The starting design was a 78-residue minibinder that laid its β-strands against PaaJ, a phenylacetate-CoA oxygenase subunit from Actinomycetota.

Target sequence: MGPRCIRRSGNQQMRSAQMLKAVRDAVAKVTDPEYPEVTIEQLGILERVFSSGESICIDLVPTRSGCPALEIIRTDVLAAAKDVGATSVSVKFCSDPVWTPDRITEDARHILAREFFVVIRNVDGSSKCPMCENSELENRSDVGSTPCRSVSWCAECRNPIEVIRR

Starting binder: RYYLHYRIRGERYQAEVDESEVKLGGTVTFTDEDGNPREAHVKVVEDDEDAPFVAILTFRDANGRRIIADISRDENWR

Structure prediction before any mutation:
């Protein structure tokens, strides 16, 4: 009997747990359509993956992105789950928790800064150039590519930078 | 002559653009890194001839990435 003493529903439960893990792993790798170098897990969009009845449920936390980007993420999450064999999948954007930039992981912040010149304003209100760490960025607009961002200029590197407001 | 400068995944790109298109809130057309026409949206215009840039713009690249760019009078990157 060894490690198989847990019987009758053990194989089904392990297969269900294996499916849940496979779905979680697959959807965690879904990338953001606006920043394909980072994942929805790194951006704090993936909240939980769980079973409810016969369905696999995936809760997402919407960022401040526009509806088209969020719909691409929903579609890609659904596709990723189905690609690993899930047959009944529900993907939902939750209103709780409310997304904030603090949910972005440190490695994703590094990628956003270095690859896209997007930085998050520090708690003290400061921002640093992603290329040279100049802390005296010149604010040039309170509206960037979205109303939730401002545009700054680094005189040292001669580069424009988007700053995400908290 | 006005030159649009931008980066995608660390690589530097540039394109010549028409000075007459550079208006706050307007769009500037350019040929992107793959040779395709693209539009950038003007977010900042600097009137001072001594300024380090003429304009700051944003656009979506071929993959939908959000890209920030600037226009200067210098063809080469600084």
């Amino acid at each position: 009997m060894g490690p198989r003493c847990i019987r009758r529903s053990g194989n089904q439960q392990m297969r269900s747990a294996q499916m849940l893990k496979a779905v979680r792993d697959a959807v965690a790798k879904v990338t953001d359509p606006e920043y394909p170098e980072v994942t929805i897990e790194q951006l704090g969009i993936l909240e939980r993956v769980f079973s409810s009845g016969e369905s696999i449920c995936i809760d997402l936390v919407p960022t401040r992105s526009g509806c088209p980007a969020l719909e691409i993420i929903r579609t890609d999450v659904l596709a990723a789950a189905k690609d690993v064999g899930a047959t009944s999948v529900s993907v939902k954007f939750c209103s709780d928790p409310v997304w904030t930039p603090d949910r972005i992981t440190e490695d994703a912040r590094h990628i956003l800064a270095r690859e896209f010149f997007v930085v998050i304003r520090n708690v003290d209100g400061s921002s640093k150039c992603p290329m040279c760490e100049n802390s005296e960025l010149e604010n040039r607009s309170d509206v960037g590519s979205t109303p939730c961002r401002s545009v700054s200029w680094c005189a040292e590197c001669r580069n424009p930078i988007e700053v995400i407001r908290r | 002559r006005y030159y649009l400068h931008y980066r995608i995944r660390g690589e530097r790109y540039q394109a010549e653009v028409d000075e007459s298109e550079v208006k706050l809130g307007g769009t500037v057309t350019f040929t992107d890194e793959d040779g395709n026409p693209r539009e950038a949206h003007v977010k900042v215009v600097e009137d001072d001839e001594d300024a380090p840039f003429v304009a700051i713009l944003t656009f979506r690249d071929a993959n939908g990435r959000r890209i920030i760019a600037d226009i200067s009078r210098d063809e080469n990157w600084r």

The binder's Pro52, Phe53, Ile56, Ile68 and Asp70 covered a largely nonpolar patch formed by target Val151, Trp153, Pro160 and Ile161. Binder Arg9, Arg60, Arg65 and Arg66 faced an acidic target loop carrying Glu34 and Glu37, while binder Glu46 paired with target Arg140.

All structures and effects described here are unverified predictions from a model. Each design mutated the best binder so far, called the parent sequence.

Ile56Phe was worth a look, because it left predicted binding about where it was. On the fifth strand, isoleucine had rested against target Val151 and Pro160, and the larger ring also reached Arg140 and Trp153. Binder Lys43, Val44 and Thr58 lost contacts, however, which may have offset the gains. The parent sequence stood.

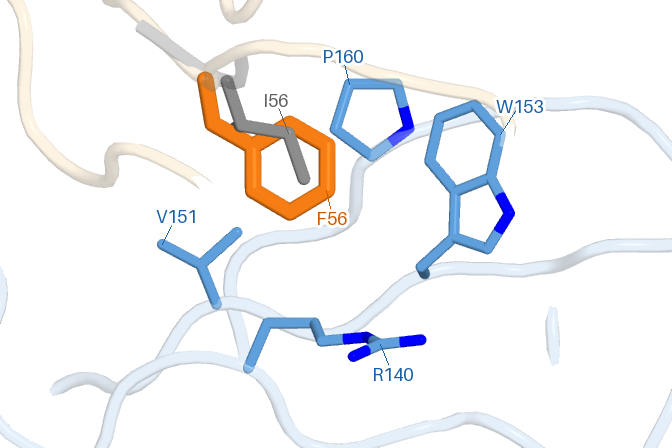
Ile56Phe beside target Arg140, Val151, Trp153 and Pro160, with the old side chain gray, the new one orange and target residues blue. Only one of the repeated predictions is pictured each time, with dashes for its possible hydrogen bonds; the text counts only contacts that most of the models share.

With Asp74Glu, computed binding stayed put. The loop aspartate had no steady partner, whereas the longer glutamate formed a salt bridge with target Arg158. Such pairs compete with water and can be worth little, and hydrogen bonds were lost elsewhere. Asp74 was retained.

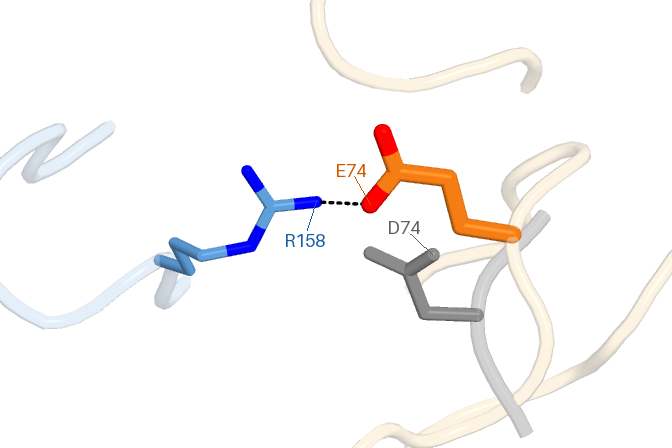
Asp74Glu near target Arg158.

Put simply, Val44Ala was predicted to make the binder stick much as before. This fourth-strand valine had leaned on target Arg140, while alanine only grazed Arg140 and Val143, suggesting that the original contact contributed little. The mutation was not kept.

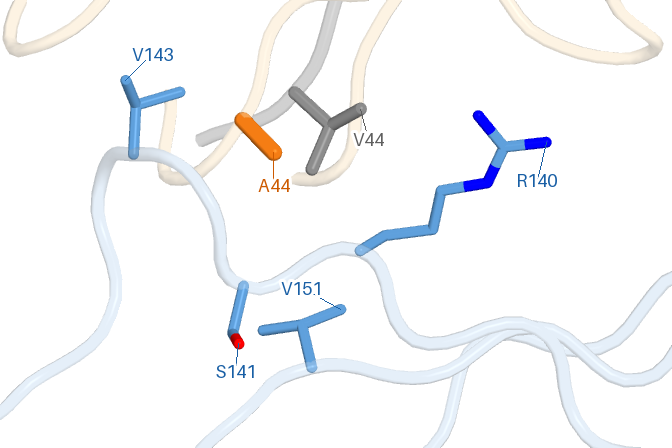
Val44Ala with target Arg140, Ser141, Val143 and Val151.

Binding was modelled for Arg66Glu+Ile68Lys+Trp77Glu, which hurt it. On the sixth strand, Arg66 had bonded to target Glu34 and Ser145, but glutamate put a negative charge near target Glu34 and Glu162. Lys68 gained a salt bridge to that Glu162 while losing target Ile161, and loop position 77 remained peripheral. Repulsion was a plausible cause, though the mutations were not separated, and all were discarded.

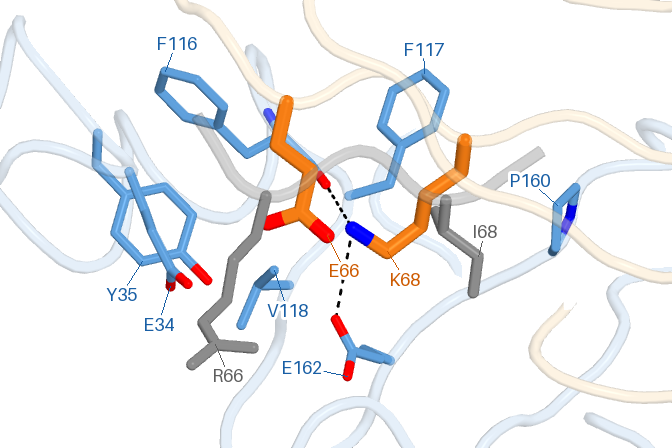
Arg66Glu+Ile68Lys among target Glu34, Tyr35, Phe116, Pro160 and Glu162.

The Arg65Trp variant was expected to bind far more weakly than the parent sequence. Arg65, on the sixth strand, had lain against target Pro36 and Phe116 while pairing with Glu37. With tryptophan, the binder could not be placed reliably, perhaps because a rigid, neutral ring could not supply both the packing and the charge. Arginine stayed.

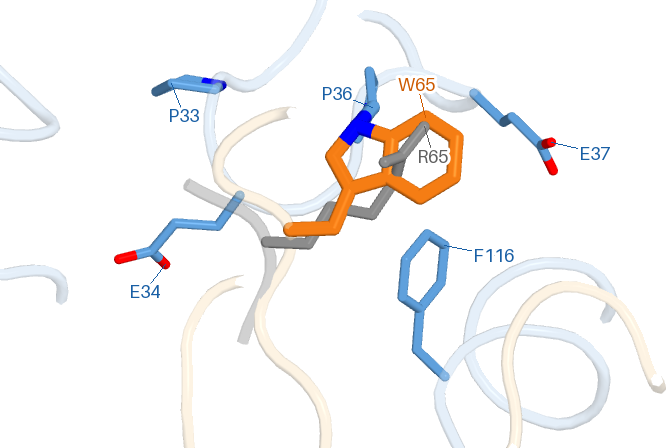
Arg65Trp beside target Pro36, Glu37 and Phe116.

The Arg7Ile variant's predicted binding outperformed that of the parent sequence. Both side chains met target Phe117 from the first strand, but a compact hydrocarbon probably suited that ring better. Binder Arg9 gained contacts with target Glu115 and Phe116, and binder Arg12 with target Asn159, although binder Arg66 lost some of its hold on the acidic loop. This design became the parent sequence.

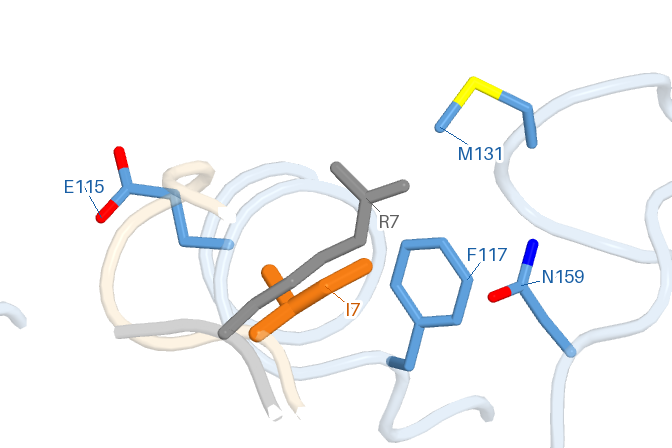
Arg7Ile with target Glu115, Phe117, Met131 and Asn159.

Asp34Asn merited a look, in that removing a charge hardly moved predicted binding. Neither residue at this binder loop position made a lasting contact with the target, and the mutation was set aside.

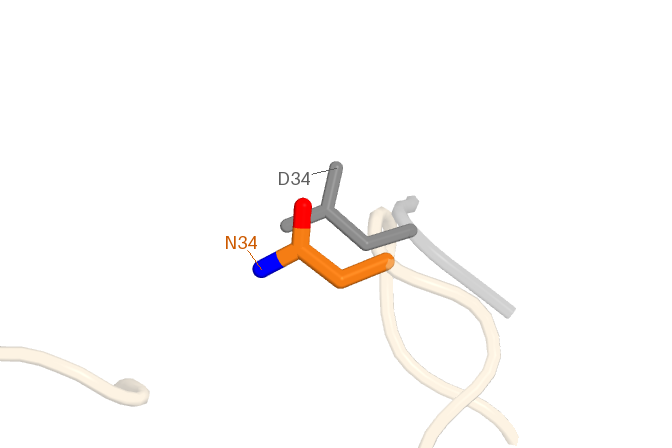
Asp34Asn in the binder, with no target residue close enough to draw.

With Arg12Gln+Ile56Val+Ile67Ser, computed binding went down sharply. These strand positions had supplied, respectively, a hydrogen bond to target Asn159, packing against target Val151 and Pro160, and contact with target Phe116. The variant had no dependable bound arrangement and was dropped. Reduced nonpolar contact may have mattered, but no single mutation could be blamed.

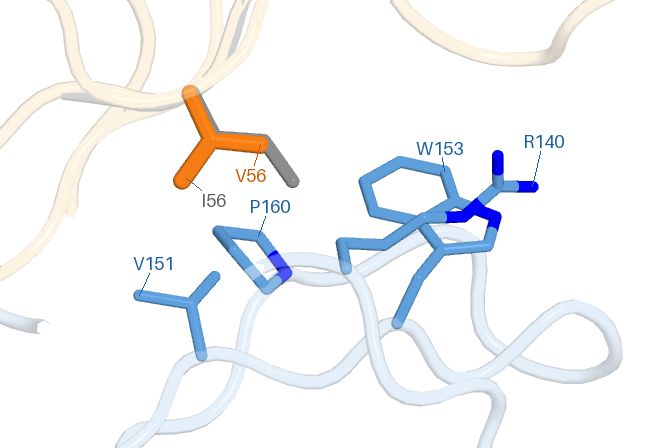
Ile56Val laid onto the parent sequence's pose, near target Val151, Trp153 and Pro160.

In short, Ile7Val+Glu46Lys+Ile67Met was predicted to make the binder stick far less tightly. It reshaped the side chains touching target Phe117 and Phe116 and turned the acidic partner of target Arg140 positive. The charge reversal was a reasonable suspect, but no trustworthy complex emerged to show the new contacts. None was carried forward.

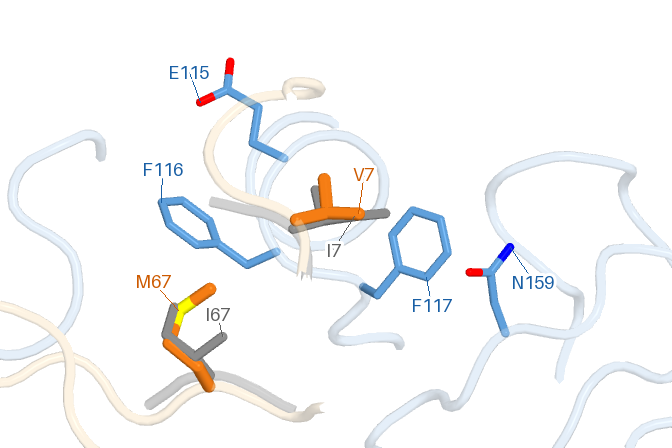
Ile7Val+Ile67Met overlaid on the parent sequence's pose, beside target Phe116 and Phe117.

Binding was computed for Glu46Leu, which hurt it badly. Leucine could not preserve the salt bridge from the fourth strand to target Arg140, and the binder's placement again became uncertain. This single mutation suggested that the acid itself mattered, in keeping with the lysine-containing design. Glu46 stayed.

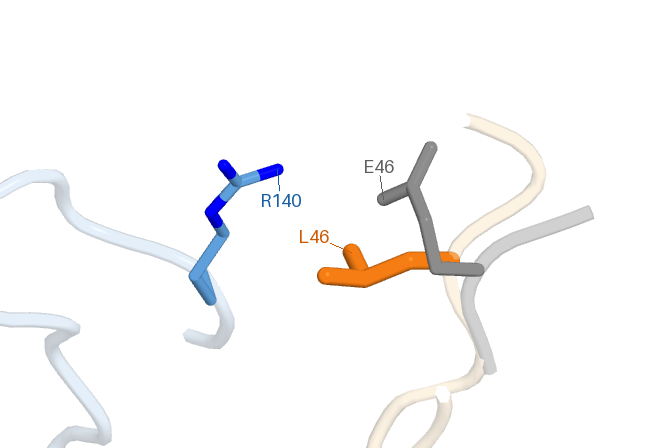
Glu46Leu laid onto the parent sequence's pose, opposite target Arg140.

The Ile7Met variant was expected to bind about as tightly as the parent sequence. Methionine kept the contact with target Phe117 and added Glu115, so the site appeared to accept either nonpolar shape. Isoleucine was retained.

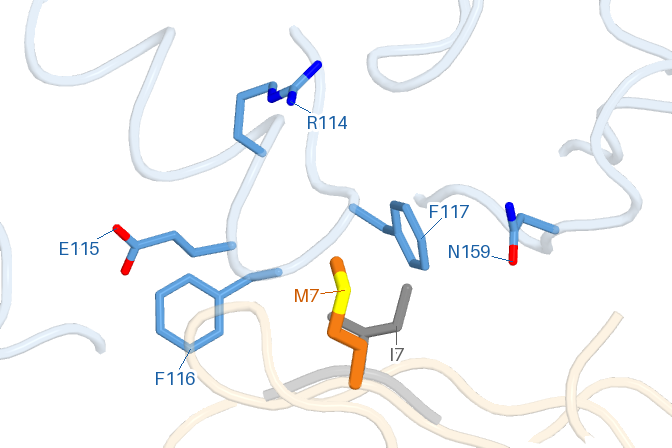
Ile7Met near target Glu115, Phe116 and Phe117.

The Arg9Ser variant's modelled binding paralleled that of the parent sequence. The loop arginine had paired with target Glu37, touched Phe116 and made a backbone hydrogen bond with Glu115, whereas serine merely brushed Glu115. New contacts from binder Val44 and Arg60 may have compensated. The parent sequence was unchanged.

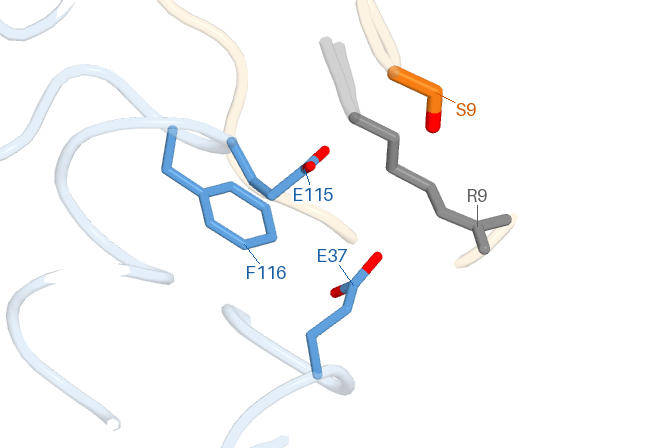
Arg9Ser with target Glu37, Glu115 and Phe116.

Lys43Leu+Phe59Trp+Arg66Ser was worth a look, because it improved predicted binding. On the fourth strand, Leu43 gave up lysine's hydrogen bond to target Gly144 but still lay against it and reached Val151. Position 59, on the fifth strand, had no steady target contact before or after. Ser66 lost arginine's salt bridge to target Glu34, but bonded to that residue backbone to backbone and removed a positive charge from beside target Arg149. Better packing or relieved repulsion could have helped, and the mutations entered the parent sequence together without individual credit.

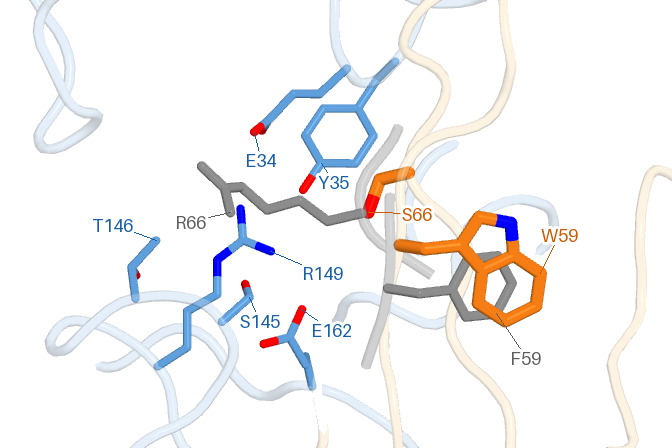
Phe59Trp+Arg66Ser with target Glu34, Tyr35, Ser145 and Arg149.

With Ala69His, predicted binding fell steeply. Both residues only skimmed target Pro160 from the sixth strand, and although binder Leu43 lost touch with target Val151, the contacts did not explain so large an effect. Alanine stayed.

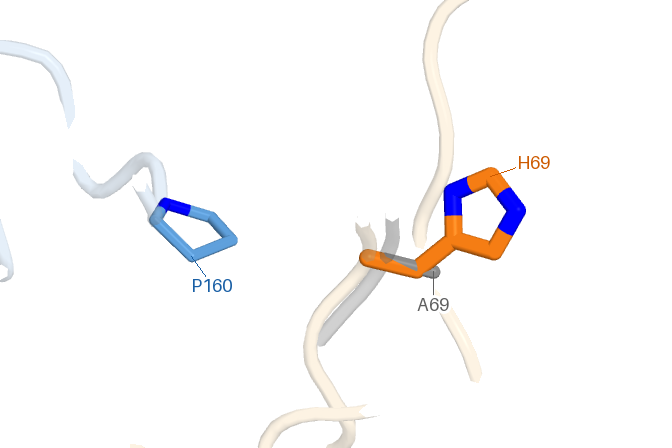
Ala69His near target Pro160.

Put simply, Asp70Phe was predicted to make the binder stick more tightly. This sixth-strand position met target Trp153 and Pro160 before and after, but an aromatic ring probably suited those partners better than a carboxylate, which is costly to strip of water. Binder Ile68 also gained contact with target Ile161. The mutation joined the parent sequence.

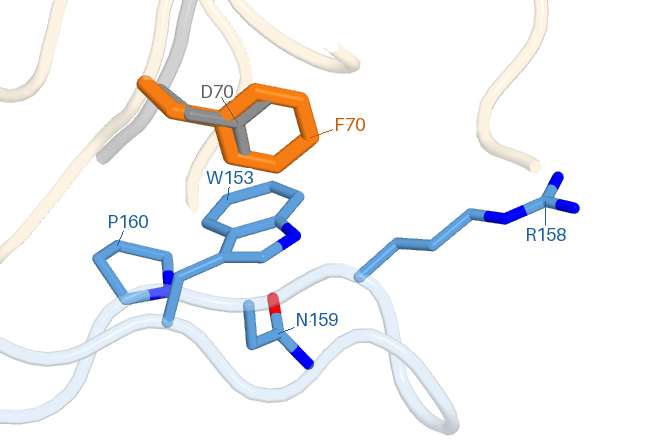
Asp70Phe beside target Trp153, Arg158, Asn159 and Pro160.

Binding was modelled for Asp34Asn in this newer background, where it neither helped nor hurt appreciably. The binder loop position still had no steady partner, and aspartate remained.

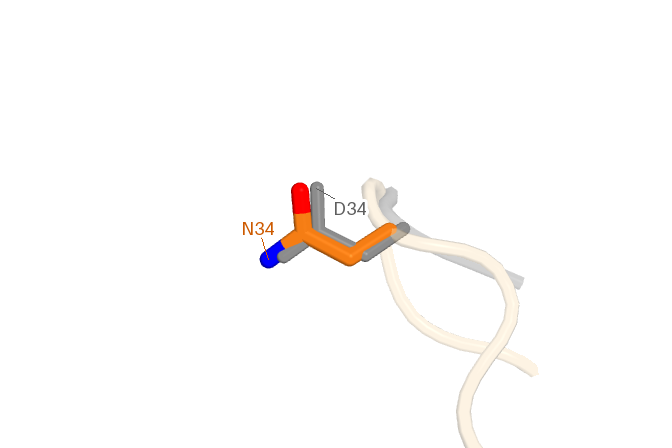
Asp34Asn in the binder, with no target residue within drawing range.

The Ile68Val variant was expected to bind more weakly than the parent sequence. From the sixth strand, isoleucine had spanned target Phe117, Pro160 and Ile161, while valine touched Pro160 and Glu162. Being one carbon smaller, it probably covered the nonpolar surface less well, and it was not adopted.

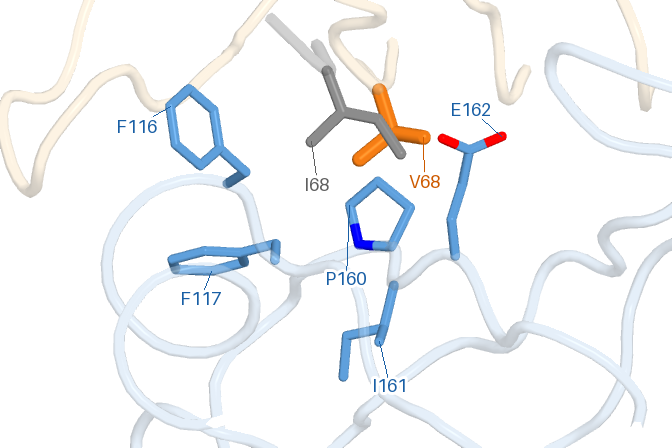
Ile68Val among target Phe117, Pro160, Ile161 and Glu162.

The best design overall carried Arg7Ile+Lys43Leu+Phe59Trp+Arg66Ser+Asp70Phe. It was predicted to bind far better than the starting design, with a confidently modelled interface.

Final binder: RYYLHYIIRGERYQAEVDESEVKLGGTVTFTDEDGNPREAHVLVVEDDEDAPFVAILTWRDANGRSIIAFISRDENWR

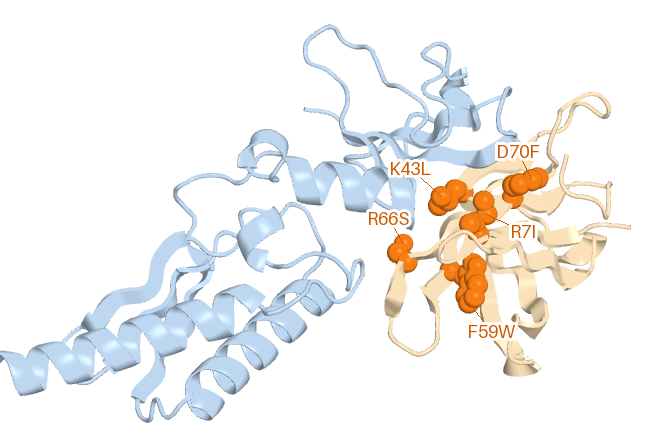
The final complex, with the target pale blue, the binder pale orange and side chains that differ from the start as orange spheres.

For this target, the predictions favored nonpolar side chains on nonpolar surfaces: isoleucine or methionine at binder position 7 against target Phe117, phenylalanine at 70 against target Trp153 and Pro160, and isoleucine at 68 spanning target Phe117, Pro160 and Ile161. Binder position 56 accepted isoleucine or phenylalanine. Around that core, they favored binder Glu46 opposite target Arg140 and binder Arg65 opposite target Glu37, with the binder's Leu43, Trp59 and Ser66 supported only as a set.

The predictions argued against losing the acid at 46, placing tryptophan at 65 or histidine at 69, and shortening Ile68. Less certainly, they disfavored an acid at 66 facing the target's acidic loop. An extra salt bridge from binder position 74 brought no clear predicted gain, and losing the one from position 9 brought no clear cost, so charge pairs appeared to matter only at particular sites.